# Reading a nanobody interface, variant by variant

The starting design is a 115-residue nanobody that sits against helices and a neighboring loop of its target, a carrier domain-containing protein from Sphingobacteriaceae. Every structure here is a computed model, and every binding outcome is a prediction rather than a measurement.

Target: MTIKEALTTKAENLSLSSAKVELALYEANFDGATEYNAELQGMQLDLVYVTLLLESISVSEVREDDVSIKFTSDLKGIVSAIMRKWGLVDPFAPARPTVKQKQIW

Starting nanobody: EVQLVESGGGLVQAGESLRLSCAASGSDGYIPYMGWYRQPPGKQREGVAAIILGRLKIYAESVKGRFAISKANAKNTVYLQMNSLRPEDTAVYYCKVLEGDRSYWGQGTQVTVSS

Here is the predicted structure of the unmutated complex.
């Protein structure tokens, strides 16, 4: 499958147009017509998906209705999971309350 | 193999600013992730800020509005502008990059903020 096909499938939950998918890949310097290799390109494709998720979160939070709040929370969970998968900075990591942490010493 | 050099750390007073830089060398490849992490005294390393795919900037909640990450277009160099510094920002700051399927860390630069 091509990189464009892989991103389209991965981002099905966002109901994006083909043009939006192509633009996201173009802005990431990613050739969507090239065959997708998950071993070499899985992290980069996940990062493109994260950019699309964050954009959707930003648009939805401007509206601040009950449906948008639920949808946004679900998308933030996906972002956090991807960022933890790759050991990356998680913008939605919860504050660390000291009560929940075990004493190390 | 990518080599990272951090610089710009030092001792400053609370409310002052510092600018860190991280220069990545030894690569002709695309670097999709460049990020800053810090290790406060006696604590685990934590994420601070990152630039994704050369354009999307993300921040830990504790530094939003005070820190700004940027990248030099012609170089694989990332900067962290740290404004309104607080004693709790005292840490060793590390640069991390991803290239291909590998991650690379710098050796760190000390930032000390006195009260």
């Amino acid at each position: 499958m091509t990189i464009k096909e892989a991103l389209t499938t991965k981002a099905e939950n966002l109901s994006l147009s083909s043009a939006k998918v192509e633009l996201a890949l173009y802005e990431a310097n990613f050739d969507g017509a090239t065959e997708y290799n998950a071993e070499l390109q899985g992290m980069q494709l996940d990062l493109v998906y994260v950019t699309l998720l964050l954009e959707s979160i930003s648009v939805s939070e401007v509206r601040e209705d009950d449906v948008s709040i639920k949808f946004t929370s679900d998308l933030k969970g996906i972002v956090s999971a991807i960022m933890r998968k790759w050991g990356l900075v998680d913008p939605f990591a919860p504050a660390r309350p000291t009560v929940k942490q075990k004493q190390i010493w | 193999e990518v080599q990272l050099v951090e610089s710009g750390g030092g001792l400053v007073q609370a409310g002052e600013s510092l600018r860190l830089s991280c220069a990545a060398s030894g690569s002709d490849g695309y670097i999709p992730y460049m990020g800053w992490y810090r290790q406060p005294p006696g604590k685990q390393r934590e994420g601070v800020a990152a630039i994704i795919l050369g354009r999307l900037k993300i921040y830990a909640e504790s530094v939003k509005g005070r820190f700004a990450i940027s990248k030099a277009n012609a170089k694989n160099t990332v900067y962290l502008q740290m404004n309104s510094l607080r004693p709790e920002d005292t840490a060793v700051y590390y640069c991390k990059v991803l290239e291909g399927d590998r991650s690379y860390w710098g050796q760190g630069t000390q930032v000390t903020v006195s009260s």

Numbering runs sequentially along each chain, not by an antibody scheme. The nanobody's binding loops, CDR1, CDR2 and CDR3, cover a largely hydrophobic helical surface around the target's Met43, Leu47 and Thr51. Beside it, the binder's Tyr33, Tyr37 and Lys96 hydrogen-bond to the target's loop backbone at Gly87 and Val89.

Each variant is built on and compared with the best design so far, called the reference.

## 1. Leucine 53 to alanine, tyrosine 59 to phenylalanine

Q: In CDR2, Leu53 rests against the target's Ala28, Leu47 and Val48, while Tyr59 only grazes Pro91. Would you expect alanine and phenylalanine, respectively, to help engagement?

A: No, they are predicted to hinder it greatly, and no reliable pose emerges. Losing leucine's hydrophobic bulk is a plausible cause, though the two mutations are not tested separately.

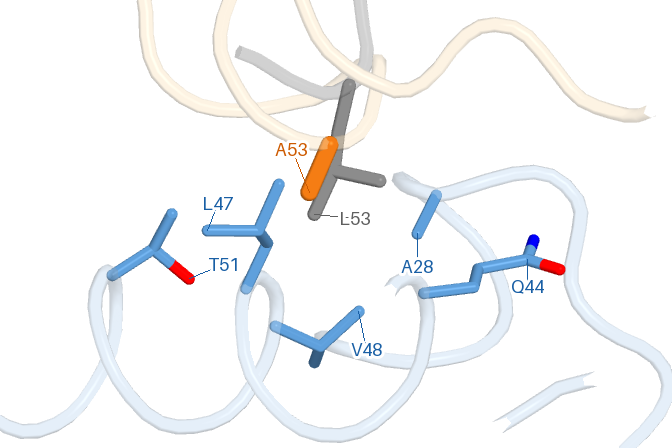
Leucine 53 to alanine, with the old side chain gray, the new one orange, and target residues including Ala28, Leu47 and Val48 blue. The close-ups each come from a single predicted structure, whose polar contacts are dashed; the text follows the consensus of the predictions, so the two can differ.

## 2. Tyrosine 33 to arginine

Q: Tyr33 in CDR1 touches the target's Leu88 and hydrogen-bonds to the Val89 backbone. Does arginine make this a weaker binder?

A: Yes, a far weaker one in the prediction, with no dependable placement. A flexible, charged side chain probably substitutes poorly for an aromatic ring in these greasy surroundings.

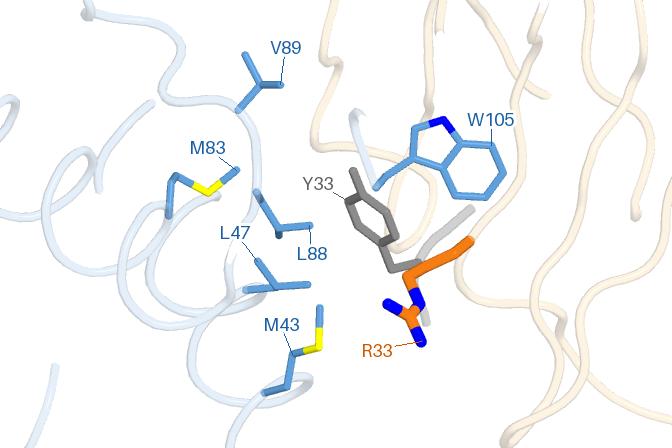
Tyrosine 33 to arginine, near the target's Leu47, Met83, Leu88 and Val89.

## 3. Arginine 55 to asparagine

Q: Arg55 in CDR2 lies against the target's Glu27 and forms a salt bridge with it. Is asparagine deleterious to binding?

A: No, it is predicted to be about neutral, and the reference stays. Asn55 makes no lasting target contact, so the salt bridge appears dispensable, perhaps because water competes for both charges.

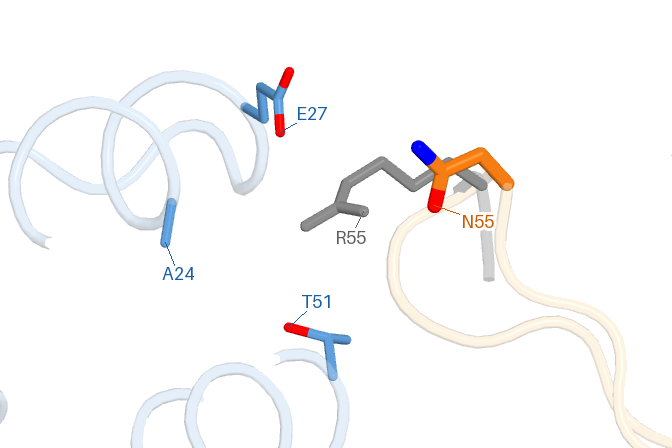
Arginine 55 to asparagine, with the target's Ala24, Glu27 and Thr51.

## 4. Tyrosine 30 to glutamine, alanine 50 to phenylalanine

Q: Tyr30 in CDR1 meets the target's Gln44, and Ala50 in CDR2 meets its Val89. Do glutamine at 30 and phenylalanine at 50 push affinity up or down?

A: Sharply down, by prediction, leaving the pose uncertain. Phenylalanine may crowd the target loop, or the ring at 30 may be missed; this pair cannot tell us which.

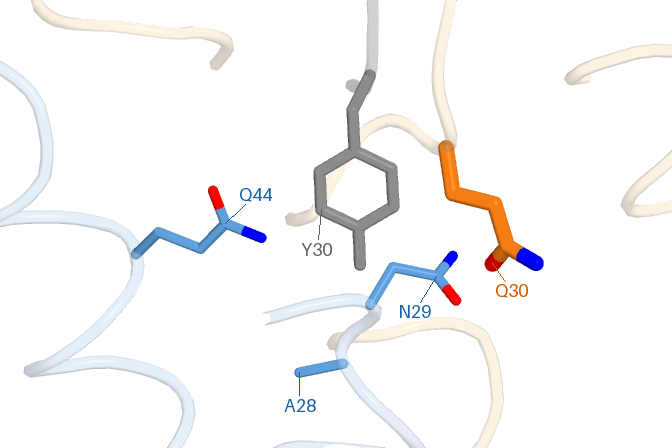
Tyrosine 30 to glutamine, beside the target's Ala28, Asn29 and Gln44.

## 5. Arginine 55 to isoleucine

Q: With isoleucine replacing Arg55, the partner of the target's Glu27, does the variant bind more tightly or more loosely than the reference?

A: Much more loosely, the model predicts, and without a trustworthy pose. Since asparagine is tolerated, lost charge alone is an unlikely explanation. A hydrophobic side chain that branches near the backbone may suit this loop position poorly.

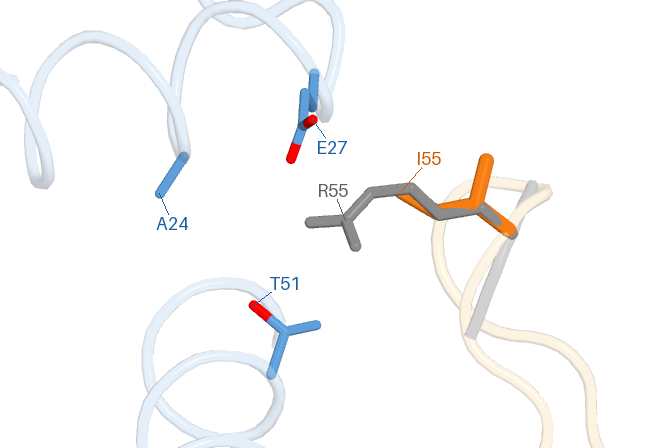
Arginine 55 to isoleucine, laid onto the earlier design's pose beside the target's Ala24, Glu27 and Thr51.

## 6. Isoleucine 52 to leucine

Q: Ile52 in CDR2 leans on the target's Leu47. Is leucine an upgrade?

A: No, more of a predicted sidegrade, so isoleucine stays. Leu52 keeps the Leu47 contact and also reaches the target's Val50 and Met83. Touching more residues does not necessarily improve a design.

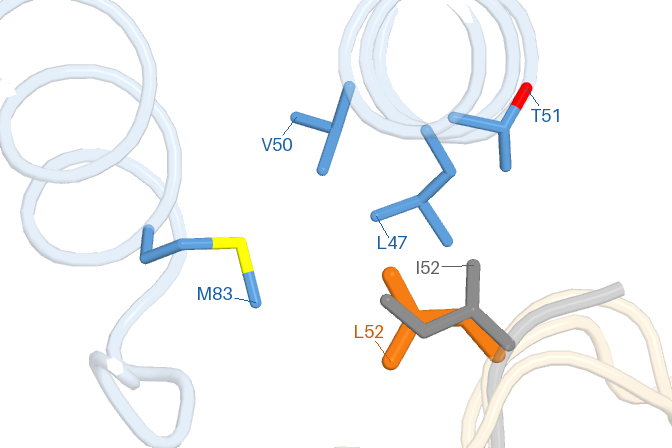
Isoleucine 52 to leucine, among the target's Leu47, Val50, Thr51 and Met83.

## 7. Tyrosine 33 to phenylalanine, lysine 96 to leucine

Q: The binder's Tyr33 and CDR3 residue Lys96 hydrogen-bond to the target backbone at Val89 and Gly87, respectively. Would you expect phenylalanine at 33 and leucine at 96 to help engagement?

A: No, they are expected to hinder it. The pose is unresolved, but neither new side chain can form those hydrogen bonds, which may explain the decline.

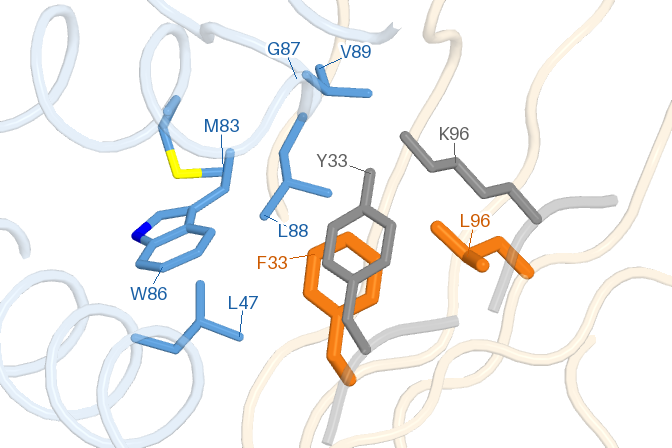
Tyrosine 33 to phenylalanine and lysine 96 to leucine, by the target's Trp86, Gly87, Leu88 and Val89.

## 8. Tyrosine 33 to phenylalanine

Q: Tyr33 contacts the target's Leu88 and Val89, and phenylalanine removes only its hydroxyl. Does this mutation alone make a weaker binder?

A: Yes, a weaker predicted binder, again with no settled pose. The hydroxyl seems to matter in itself, most likely through its bond to the target's Val89 backbone.

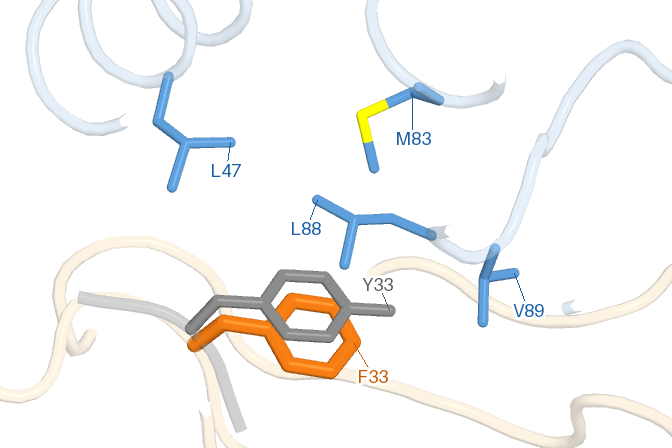
Tyrosine 33 to phenylalanine, with the target's Leu47, Met83, Leu88 and Val89.

## 9. Isoleucine 52 to tyrosine, lysine 96 to threonine

Q: The binder's Ile52 touches the target's Leu47, and its Lys96 bonds to the Gly87 backbone. Is pairing tyrosine at 52 with threonine at 96 deleterious?

A: Yes, severely so in the prediction, which offers no convincing pose. Tyrosine could be too bulky, threonine too short to reach the target backbone, or both.

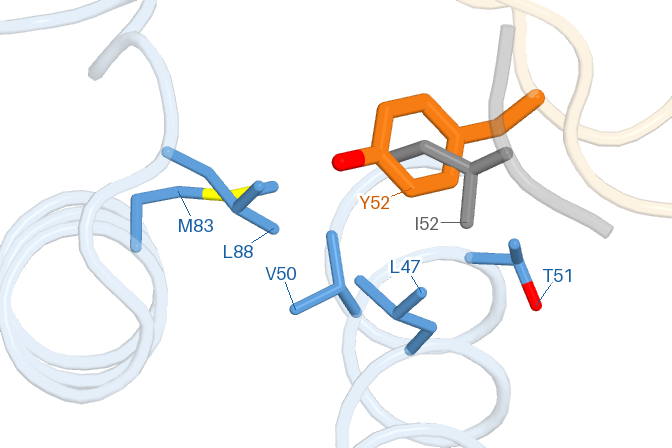
Isoleucine 52 to tyrosine, near the target's Leu47, Val50, Thr51 and Met83.

## 10. Leucine 56 to methionine

Q: Leu56 in CDR2 lies on the target's helical Thr51 and Leu54. Does methionine push affinity up or down?

A: Up, according to the prediction, and this variant becomes the reference. Met56 touches the same residues, while the binder's Arg55 loses its close packing against Glu27. The contacts do not explain the gain, though a flexible, unbranched side chain may fit the helix more comfortably.

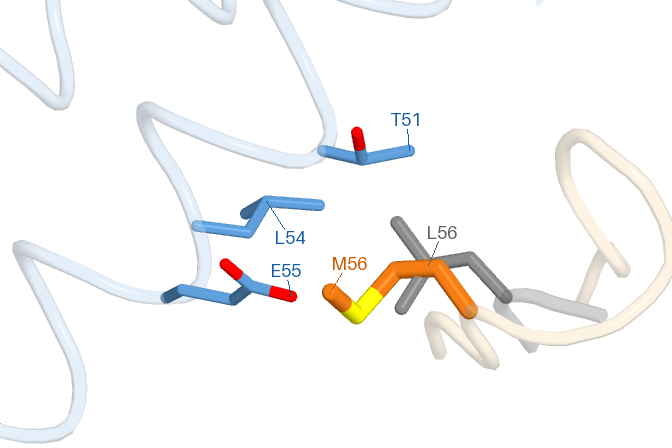
Leucine 56 to methionine, beside the target's Thr51, Leu54 and Glu55.

## 11. Isoleucine 58 to histidine

Q: Ile58 in CDR2 nestles against the target's Val89 and Pro91. Does the histidine variant bind more tightly or more loosely than the reference?

A: Far more loosely, as modeled, and its placement is uncertain. A polar ring is probably a poor match for these nonpolar loop residues.

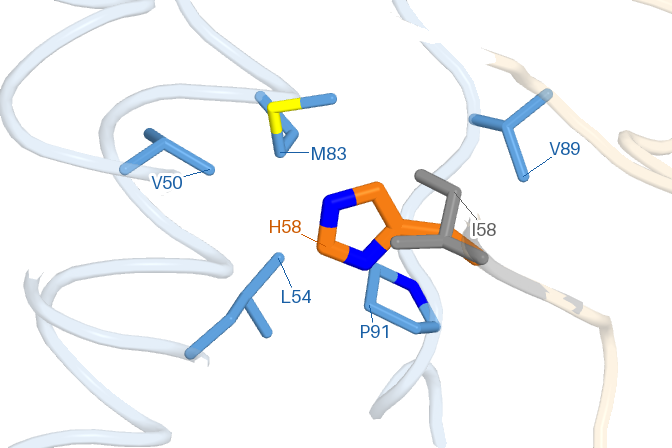
Isoleucine 58 to histidine, laid onto the earlier design's pose near the target's Leu54, Val89 and Pro91.

## 12. Tyrosine 30 to phenylalanine, leucine 98 to valine

Q: The binder's Tyr30 touches the target's Gln44, while Leu98 in CDR3 meets Met43 and Leu88. Is phenylalanine at 30 with valine at 98 an upgrade?

A: Yes, a predicted upgrade, and both mutations carry forward. Phe30 reaches the target's Ala28 and Asn29 as well as Gln44, which the binder's Pro32 now also touches. Val98 keeps only the Met43 contact. The ring may settle better without its hydroxyl, but neither mutation can take sole credit.

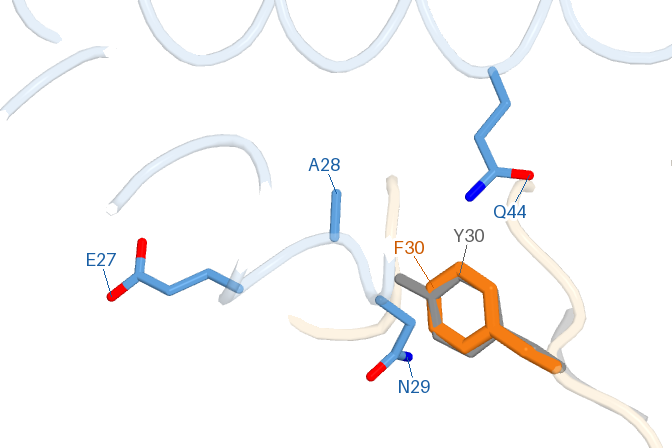
Tyrosine 30 to phenylalanine, with the target's Glu27, Ala28, Asn29 and Gln44.

## 13. Phenylalanine 30 to tyrosine, arginine 55 to isoleucine

Q: In this reference, Phe30 covers the target's Ala28, Asn29 and Gln44, and Arg55 forms salt bridges with its Glu27 and Glu55. Would you expect tyrosine at 30 and isoleucine at 55 to help?

A: No, they are predicted to hinder engagement. Tyr30 keeps Gln44 and hydrogen-bonds to the target's Ala28 backbone, Ile55 rests on Glu27 without a salt bridge, and the binder's Pro32 loses Gln44. Variant 5 makes isoleucine a suspect, though either mutation could contribute here.

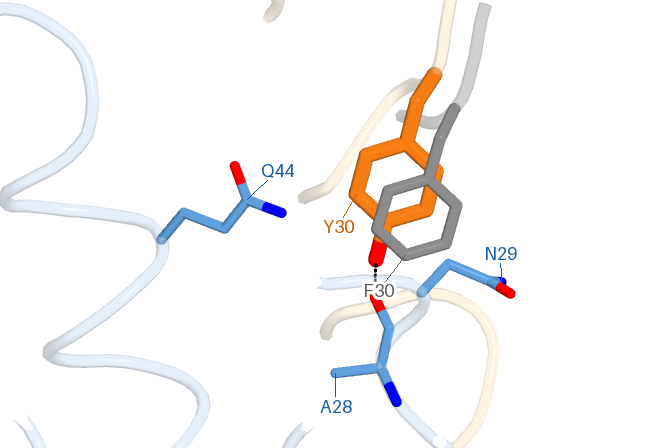
Phenylalanine 30 to tyrosine, near the target's Ala28, Asn29 and Gln44.

## 14. Proline 32 to tyrosine

Q: Pro32 in CDR1 currently touches the target's Met43 and Gln44. Does tyrosine make this a weaker binder?

A: Not weaker; it is predicted to be stronger, and becomes the reference. Tyr32 keeps both contacts and adds the target's Leu47. The binder's Tyr33, Ile52 and Asp101 gain contacts with the target's Leu47, Thr51 and Leu40, respectively, while its Leu53 loses Leu47. The larger ring probably fills space along the helix and lets its neighbors resettle.

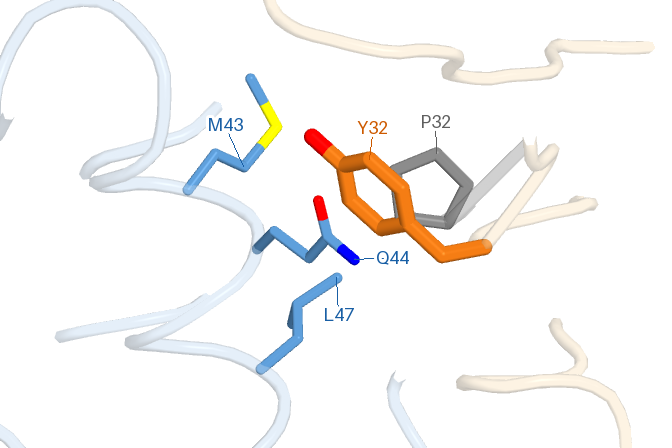
Proline 32 to tyrosine, beside the target's Met43, Gln44 and Leu47.

## 15. Valine 98 to glycine

Q: Val98 in CDR3 sits against the target's Met43. Is mutation to glycine deleterious?

A: No, it is roughly neutral in the prediction, and valine stays. Gly98 only brushes Met43, suggesting that the side chain here contributes little in this reference.

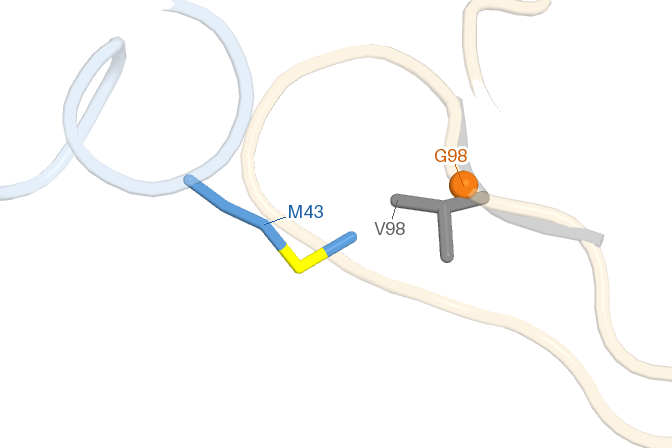
Valine 98 to glycine, next to the target's Met43.

## 16. Tyrosine 32 to asparagine

Q: The binder's Tyr32 spans the target's Met43, Gln44 and Leu47. Does asparagine push affinity up or down?

A: Down, the model predicts. Asn32 retains only Gln44, and the binder's Tyr33 loses Leu47. A short polar side chain apparently cannot cover this hydrophobic stretch as the ring does.

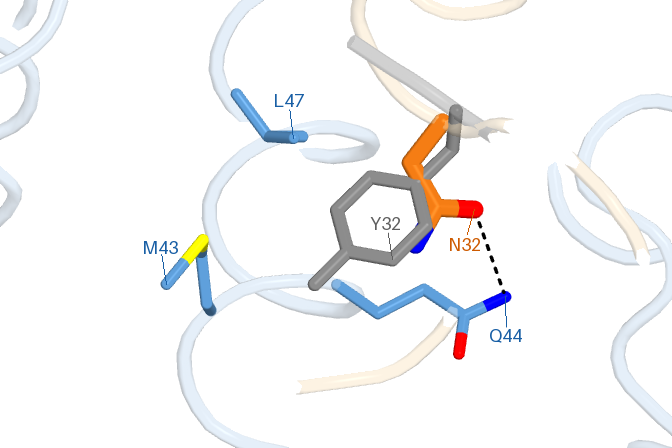
Tyrosine 32 to asparagine, with the target's Met43, Gln44 and Leu47.

## What this target wants

The best design is variant 14, predicted to bind far better than the start. It carries tyrosine 30 to phenylalanine, proline 32 to tyrosine, leucine 56 to methionine and leucine 98 to valine.

Final nanobody: EVQLVESGGGLVQAGESLRLSCAASGSDGFIYYMGWYRQPPGKQREGVAAIILGRMKIYAESVKGRFAISKANAKNTVYLQMNSLRPEDTAVYYCKVVEGDRSYWGQGTQVTVSS

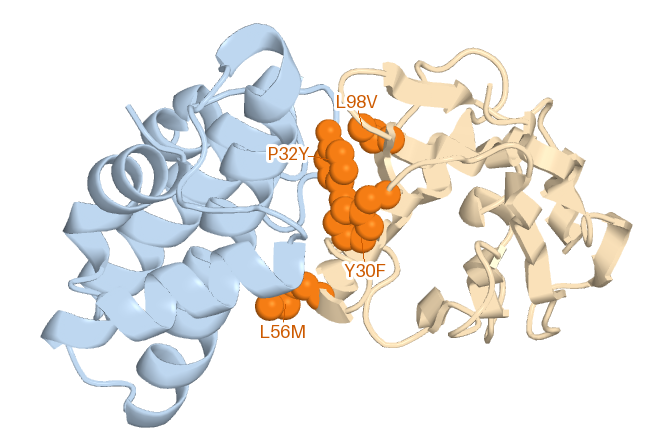
The final complex, with the target pale blue, the binder pale orange and side chains that differ from the start as orange spheres.

Along the target's helices, the predictions favor well-fitted hydrophobic coverage: tyrosine at binder position 32, methionine at 56, and isoleucine or leucine at 52. Phe30 is favored together with Val98, although position 98 also tolerates glycine.

At the target's loop, they favor the binder's Tyr33 with its hydroxyl intact and nonpolar Ile58. The binder's Ala50 and Lys96 there, and Leu53 on the helices, look worth keeping, but that evidence comes only from paired mutations. Framework Tyr37 also bonds to the loop backbone and is never varied.

The predictions argue against arginine or phenylalanine at binder position 33, asparagine in place of Tyr32, and histidine at 58. At position 55, they accept arginine or asparagine but disfavor isoleucine.